Side-chain changes in a minibinder for an HTH cro/C1-type domain-containing protein

The target, an HTH cro/C1-type domain-containing protein: MSRTAMNPAKAALTKSLRREAGRWLKSAREAAGLTQAELAERMGLRYYTFVSQVENGLGRVPIETQAIWARTLGLDPGPFARTLLRYYEPELHRLLFEDGVDAGDAPLAAQA

The starting binder, 63 residues long: QDIELDADERLVWRQFRRNLRRERRRAARSGSAEALADVEQVKRDALLIYADDPKLVELFARA

Computed backbone of the complex, before any changes:
């Protein structure tokens, strides 16, 4: 799917959702009792600023590392990835889990 | 540079360049395959984490 220039409203929503994911990740890290530097070290990231920028919504947790992020934070990888999918790929999340008989069964709100 | 960045993108770019310079200096001192791989890992991590920003991706690829 092309990621070329999109209208300003879609770009703003994308940034807003990344910021929400970042706040959620920050809360999970603090609940696990980890500093940004400790999380980065356990993730194999050379610099904690990668964690900082993900938490500020300027970047995302890559799919390749979501399982290790989840386990390091004391969370189950499946629900963790599904929560991030709602933030990072909202159209795919909607298609897979929303707008139908079963779409409302995926309780993103249970993690609030 | 030709690419216009907003304030958040400028911060990310600055931090990335600082980190990459540090890793390159460490690799130059060491000369080991592991230290060279660490330089590439910093670029790879940035390309994955910021994949949604084509301006940053272009800058990281050129760095």
């Amino acid at each position: 799917m092309s990621r070329t220039a999109m209208n300003p409203a879609k770009a703003a929503l994308t940034k807003s959702l990344r910021r929400e994911a970042g706040r959620w990740l920050k809360s999970a890290r603090e609940a696990a009792g980890l500093t940004q530097a400790e999380l980065a070290e356990r993730m194999g990231l050379r610099y904690y600023t990668f964690v900082s920028q993900v938490e500020n919504g300027l970047g995302r947790v890559p799919i390749e590392t979501q399982a290790i992020w989840a386990r390091t934070l004391g969370l189950d990888p499946g629900p963790f990835a599904r929560t991030l999918l709602r933030y990072y790929e909202p159209e795919l999340h909607r298609l897979l889990f929303e707008d139908g008989v079963d779409a409302g069964d995926a309780p993103l709100a249970a993690q609030a | 540079q030709d690419i216009e960045l907003d304030a958040d993108e400028r911060l990310v770019w600055r931090q990335f360049r600082r980190n990459l310079r540090r890793e390159r200096r460490r690799a130059a001192r060491s000369g080991s395959a592991e230290a060279l791989a660490d330089v590439e890992q910093v670029k790879r991590d940035a390309l994955l984490i910021y994949a949604d920003d084509p301006k940053l991706v272009e800058l990281f690829a050129r760095a």

The site on the target combines aromatic Tyr47 and Phe50 with nonpolar Leu45, Leu58 and Pro62, polar Thr49 and Gln53, and positively charged Lys15, Arg18, Arg46 and Arg60. The binder meets it mainly with its first two helices. All structures here, and all verdicts on whether binding rises, falls or holds, are computed rather than measured. Each mutant is made from the best design so far, the incumbent, and compared with it.

What is the predicted outcome of D8L, which replaces a first-helix aspartate resting on the target's Leu58? A large reduction in binding. The mutant cannot be placed reliably on the target, so there are no contacts to explain the loss.

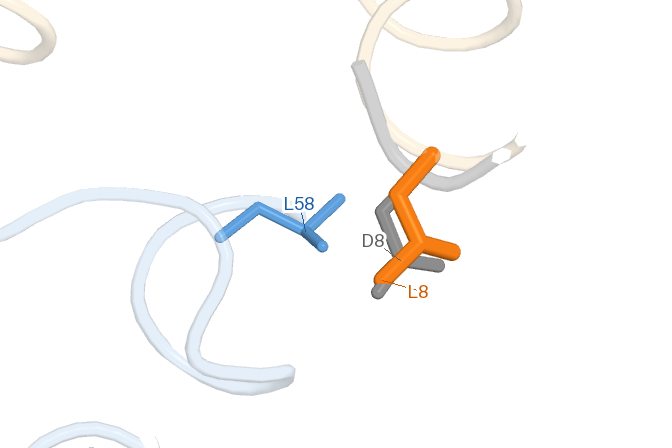
D8L beside the target's Leu58, with the old side chain in gray, the new one in orange and the target in blue. In every panel, a dashed line is a polar contact in that particular model; some don't hold up in repeat predictions, and the text doesn't count them.

Would the binder lose grip with D8M and D45W, which replace that aspartate and a second-helix one lying against the target's Leu45 and Phe50? Yes, its predicted grip loosens greatly. Both new residues keep those contacts, and Trp45 adds the target's Thr65. Removing two negative charges near a positive site may be costly, though tryptophan's bulk could also contribute.

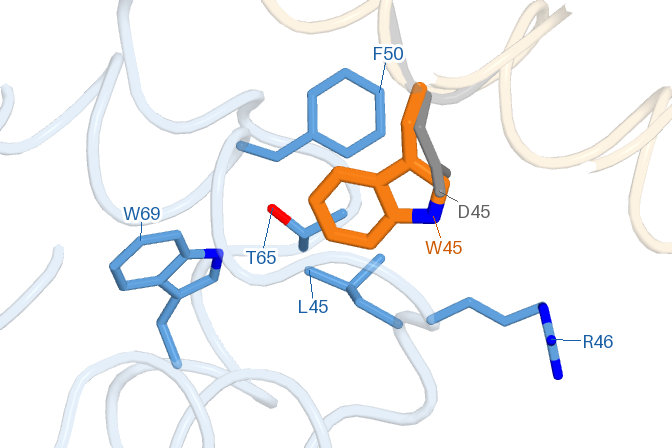
D45W with the target's Leu45, Arg46, Phe50, Thr65 and Trp69.

The binder's Ile49, in the second helix, touches the target's Phe50, Gly59 and Pro62 and shares a backbone hydrogen bond with its Arg60. Is I49M harmful or helpful? Helpful, the prediction says, and this mutant becomes the incumbent. Met49 keeps the target's Phe50 and Gly59 and reaches Val54, while its links to Pro62 and Arg60 lapse, as does the salt bridge from the binder's Asp52 to Arg60. A longer, unbranched side chain may fit this nonpolar patch better.

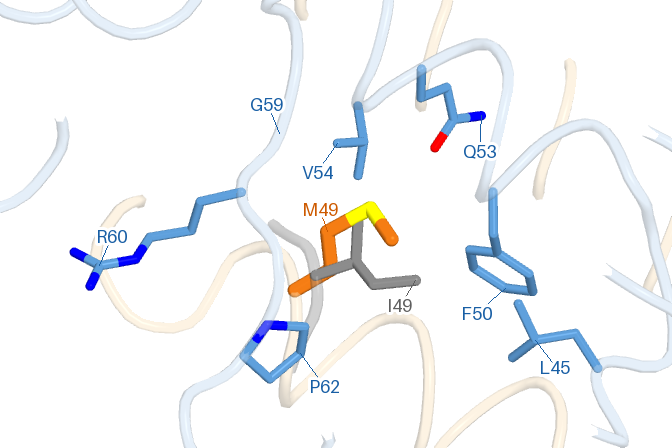
I49M among the target's Phe50, Val54, Gly59, Arg60 and Pro62.

In what direction, if any, does D45E move binding, by lengthening the acid that lies on the target's Leu45 and Phe50? Predicted binding stays about where it is, and the incumbent remains. Glu45 hydrogen bonds to the target's backbone at Arg46 and Tyr47, but the binder's Asn19 loses its hydrogen bonds, so gains and losses may cancel.

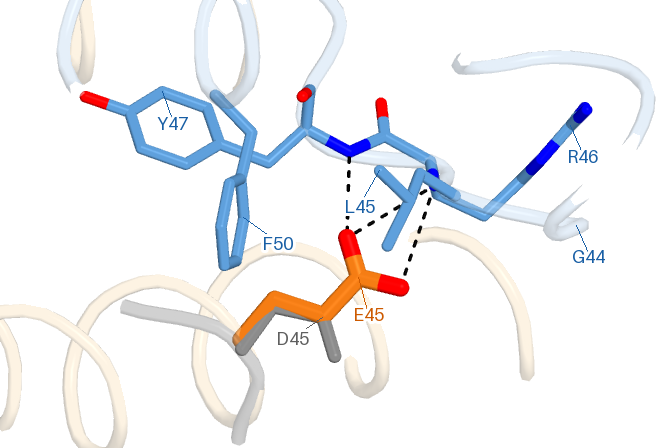
D45E with the target's Leu45, Arg46, Tyr47 and Phe50.

The binder's Asn19, in the first helix, touches the target's Tyr47, makes a backbone hydrogen bond with it and also bonds to the target's Thr49. What comes of N19M? A predicted improvement, which is carried forward. Met19 gives up those bonds and lies against the target's Tyr47 and Phe50. Covering these rings with a flexible, nonpolar side chain appears to be worth more than the polar contacts.

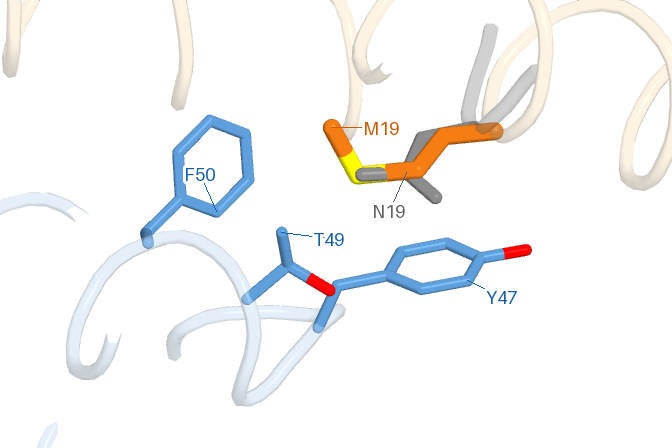
N19M beside the target's Tyr47, Thr49 and Phe50.

Would grip suffer if M19N took that methionine off the rings while E23D shortened a first-helix glutamate, one that forms a salt bridge with the target's Arg46 and a hydrogen bond with its Tyr47? Yes, the modelled grip loosens. Asp23 keeps both partners, while Asn19 regains its hydrogen bonds but leaves the target's Phe50. Salt bridges to the target's Lys15 also vanish. Either change could be responsible.

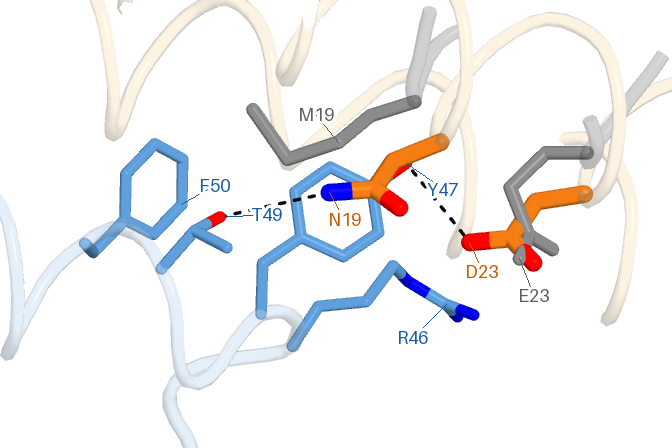
E23D and M19N with the target's Arg46, Tyr47, Thr49 and Phe50.

The binder's Met19 touches the target's Tyr47 and Phe50, and its second-helix Asp38 pairs with the target's Arg46. Is M19I with D38E harmful or helpful? Harmful, as computed. Glu38 preserves the salt bridge, whereas Ile19 touches the target's Tyr47 and Thr49 but misses Phe50, perhaps because it is shorter and branched.

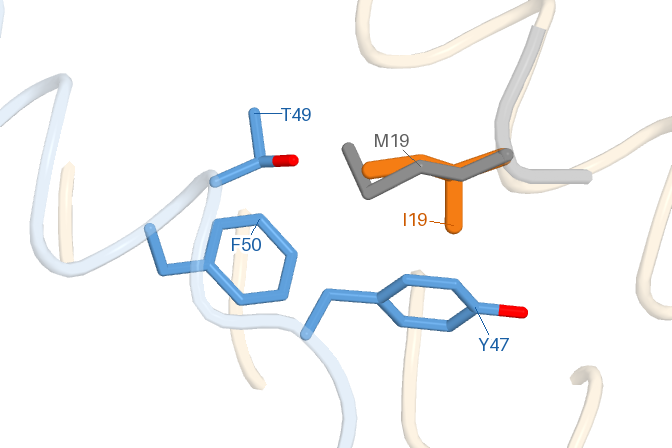
M19I near the target's Tyr47, Thr49 and Phe50.

In the incumbent, Met49 now sits against the target's Leu45, Phe50 and Pro62, while the binder's Tyr50 touches the target's Gly59 and hydrogen bonds to its Gln53. Which way do M49L and Y50Q move binding? Sharply downward, by prediction. No dependable arrangement of the complex emerges. Losing methionine's reach and tyrosine's ring together may undermine this end of the second helix, but their effects cannot be separated.

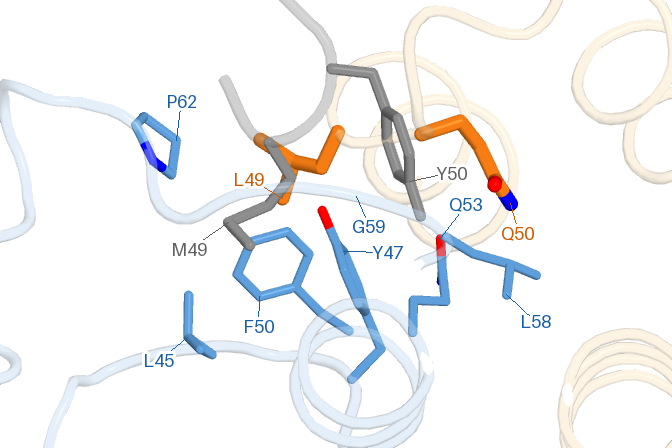
M49L and Y50Q with the target's Leu45, Phe50, Gln53, Gly59 and Pro62.

What is the outcome of E23D alone, trimming the glutamate that holds the target's Arg46 and Tyr47? A reduction in predicted binding. Here Asp23 makes no lasting contact, and the binder's Met19 slips off the target's Phe50. Aspartate does reach both partners when paired with M19N, so the shorter acid may simply engage them less easily.

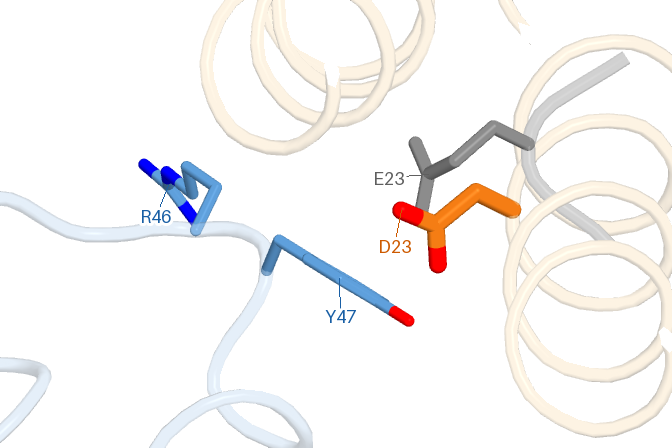
E23D beside the target's Arg46 and Tyr47.

If M19I alone replaced the methionine spanning the target's Tyr47 and Phe50, would the binder lose grip? Yes, its grip is expected to loosen. Ile19 again trades the target's Phe50 for Thr49. This change is costly without D38E, suggesting that the position needs reach as well as nonpolar character.

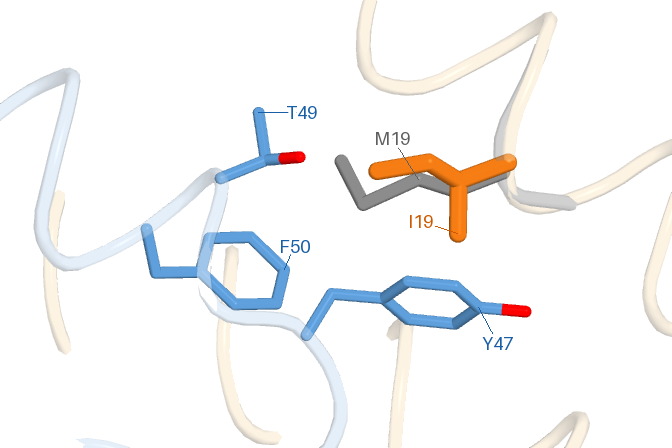
M19I with the target's Tyr47, Thr49 and Phe50.

Is L11F, which enlarges a first-helix leucine touching the target's Leu58, harmful or helpful? Neither, according to the prediction, so the incumbent keeps Leu11. Phe11 rests on the same target residue, and contacts elsewhere shift both ways. The ring seems to find nothing that leucine misses.

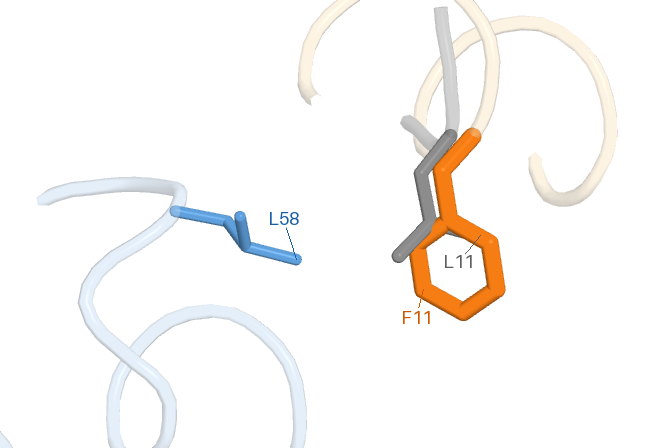
L11F next to the target's Leu58.

Where does binding go when M19I, at the target's Tyr47 and Phe50, is joined by R22V, which replaces a first-helix arginine leaning on that same Tyr47? Downward, as modelled. Val22 has no persistent partner, and Ile19 again falls short of the target's Phe50. The result resembles M19I alone, so it says little about the binder's Arg22.

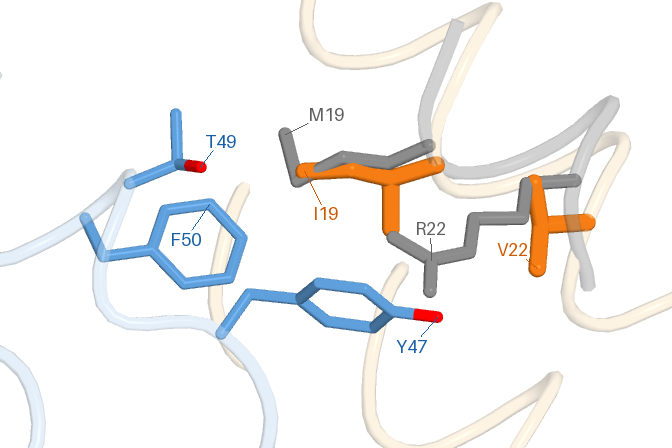
M19I and R22V with the target's Tyr47, Thr49 and Phe50.

The binder's Arg26, in the first helix, lies near the target's similarly charged Arg46, and its Met49 touches the target's Leu45, Phe50 and Pro62. What is the outcome of R26Y with M49F? An improvement in predicted binding, and both changes enter the incumbent. Phe49 keeps methionine's partners and adds the target's Val54 and Trp69, while Tyr26 makes no consistent contact. Fuller packing and relief of charge repulsion are both plausible reasons, and neither change is tested alone.

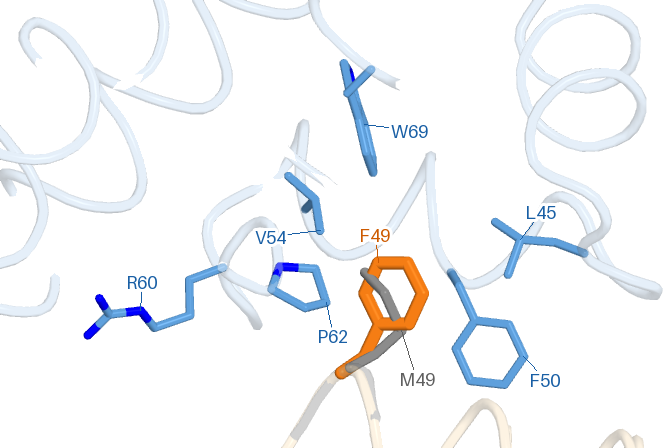
M49F among the target's Leu45, Phe50, Val54, Pro62 and Trp69.

Would grip weaken with E23M, removing the acid bonded to the target's Arg46 and Tyr47, plus Q41I, at a second-helix glutamine that now has no regular partner? Yes, the computed grip weakens greatly. Ile41 touches the target's Arg46, but Met23 does not settle on the target, and the binder's Met19 loses the target's Thr49 and Phe50. Loss of the glutamate is the likelier cause, given the cost of E23D.

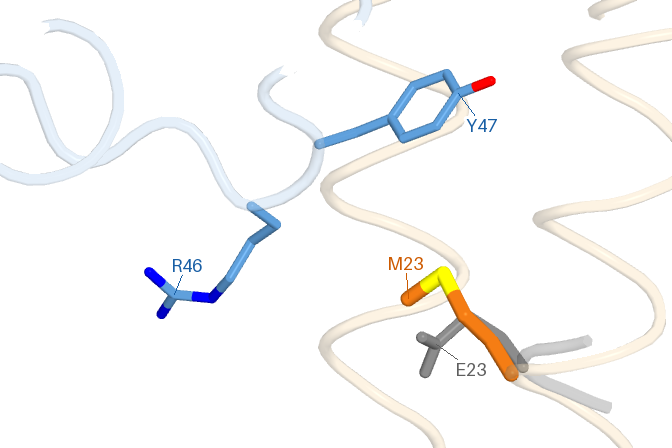
E23M beside the target's Arg46 and Tyr47.

The binder's Phe49 nestles among the target's Leu45, Phe50, Val54, Pro62 and Trp69, while its third-helix Lys55 has no stable contact. Is F49D with K55Q harmful or helpful? Very harmful, by prediction. The mutant's position on the target becomes uncertain. Putting a charge into a nonpolar patch is the probable reason, although K55Q is not ruled out.

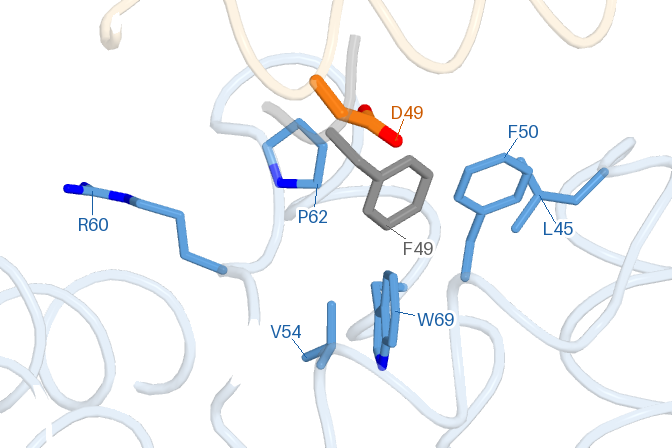
F49D, laid onto the earlier design's pose, with the target's Leu45, Phe50, Val54, Pro62 and Trp69.

In what direction does M19N alone move binding, now that the methionine touches the target's Tyr47, Thr49 and Phe50? Predicted binding moves downward, and the incumbent stands. Asn19 touches the target's Tyr47 and hydrogen bonds to Thr49 but loses Phe50, and the binder's Gln15 loses its bond to the target's Gln53. Once more, a hydrogen bond seems a poor exchange for packing across both rings.

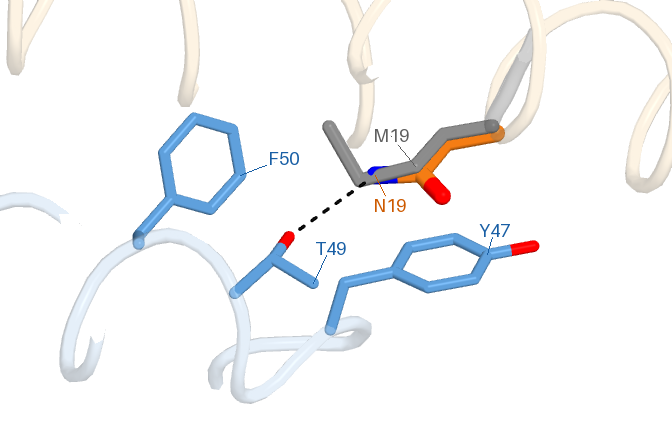
M19N with the target's Tyr47, Thr49 and Phe50.

The best design overall carries N19M, R26Y and I49F. It is predicted to bind far better than the start, with a confidently modelled interface. Its sequence: QDIELDADERLVWRQFRRMLRRERRYAARSGSAEALADVEQVKRDALLFYADDPKLVELFARA

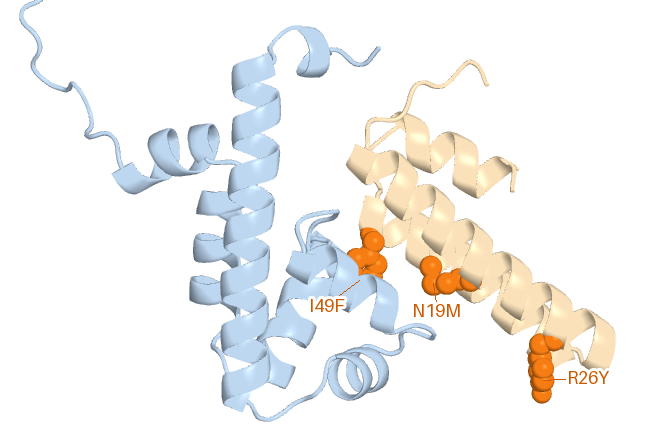
The whole final complex, with the target in pale blue, the binder in pale orange and the side chains that differ from the start as orange spheres.

What does this target want from a binder? The predictions favor nonpolar packing around its Phe50. At binder position 19 that means methionine, which spans the target's Tyr47 and Phe50 where asparagine and isoleucine do not. At binder position 49 it means a large nonpolar side chain: methionine improves on isoleucine, and phenylalanine, accompanied by R26Y, does better still.

Around that core, the predictions favor glutamate at binder position 23, facing the target's Arg46 and Tyr47. The best design also keeps its Tyr50 against the target's Gln53 and pairs its Asp6, Asp8, Asp38 and Asp52 with the target's positive residues. Phenylalanine at binder position 11 and glutamate at 45 are tolerated without predicted gain. The predictions argue against making position 8 nonpolar or shortening the acid at 23 and, on the weaker evidence of paired changes, against removing that acid, putting a charge at 49, or combining leucine at 49 with glutamine at 50.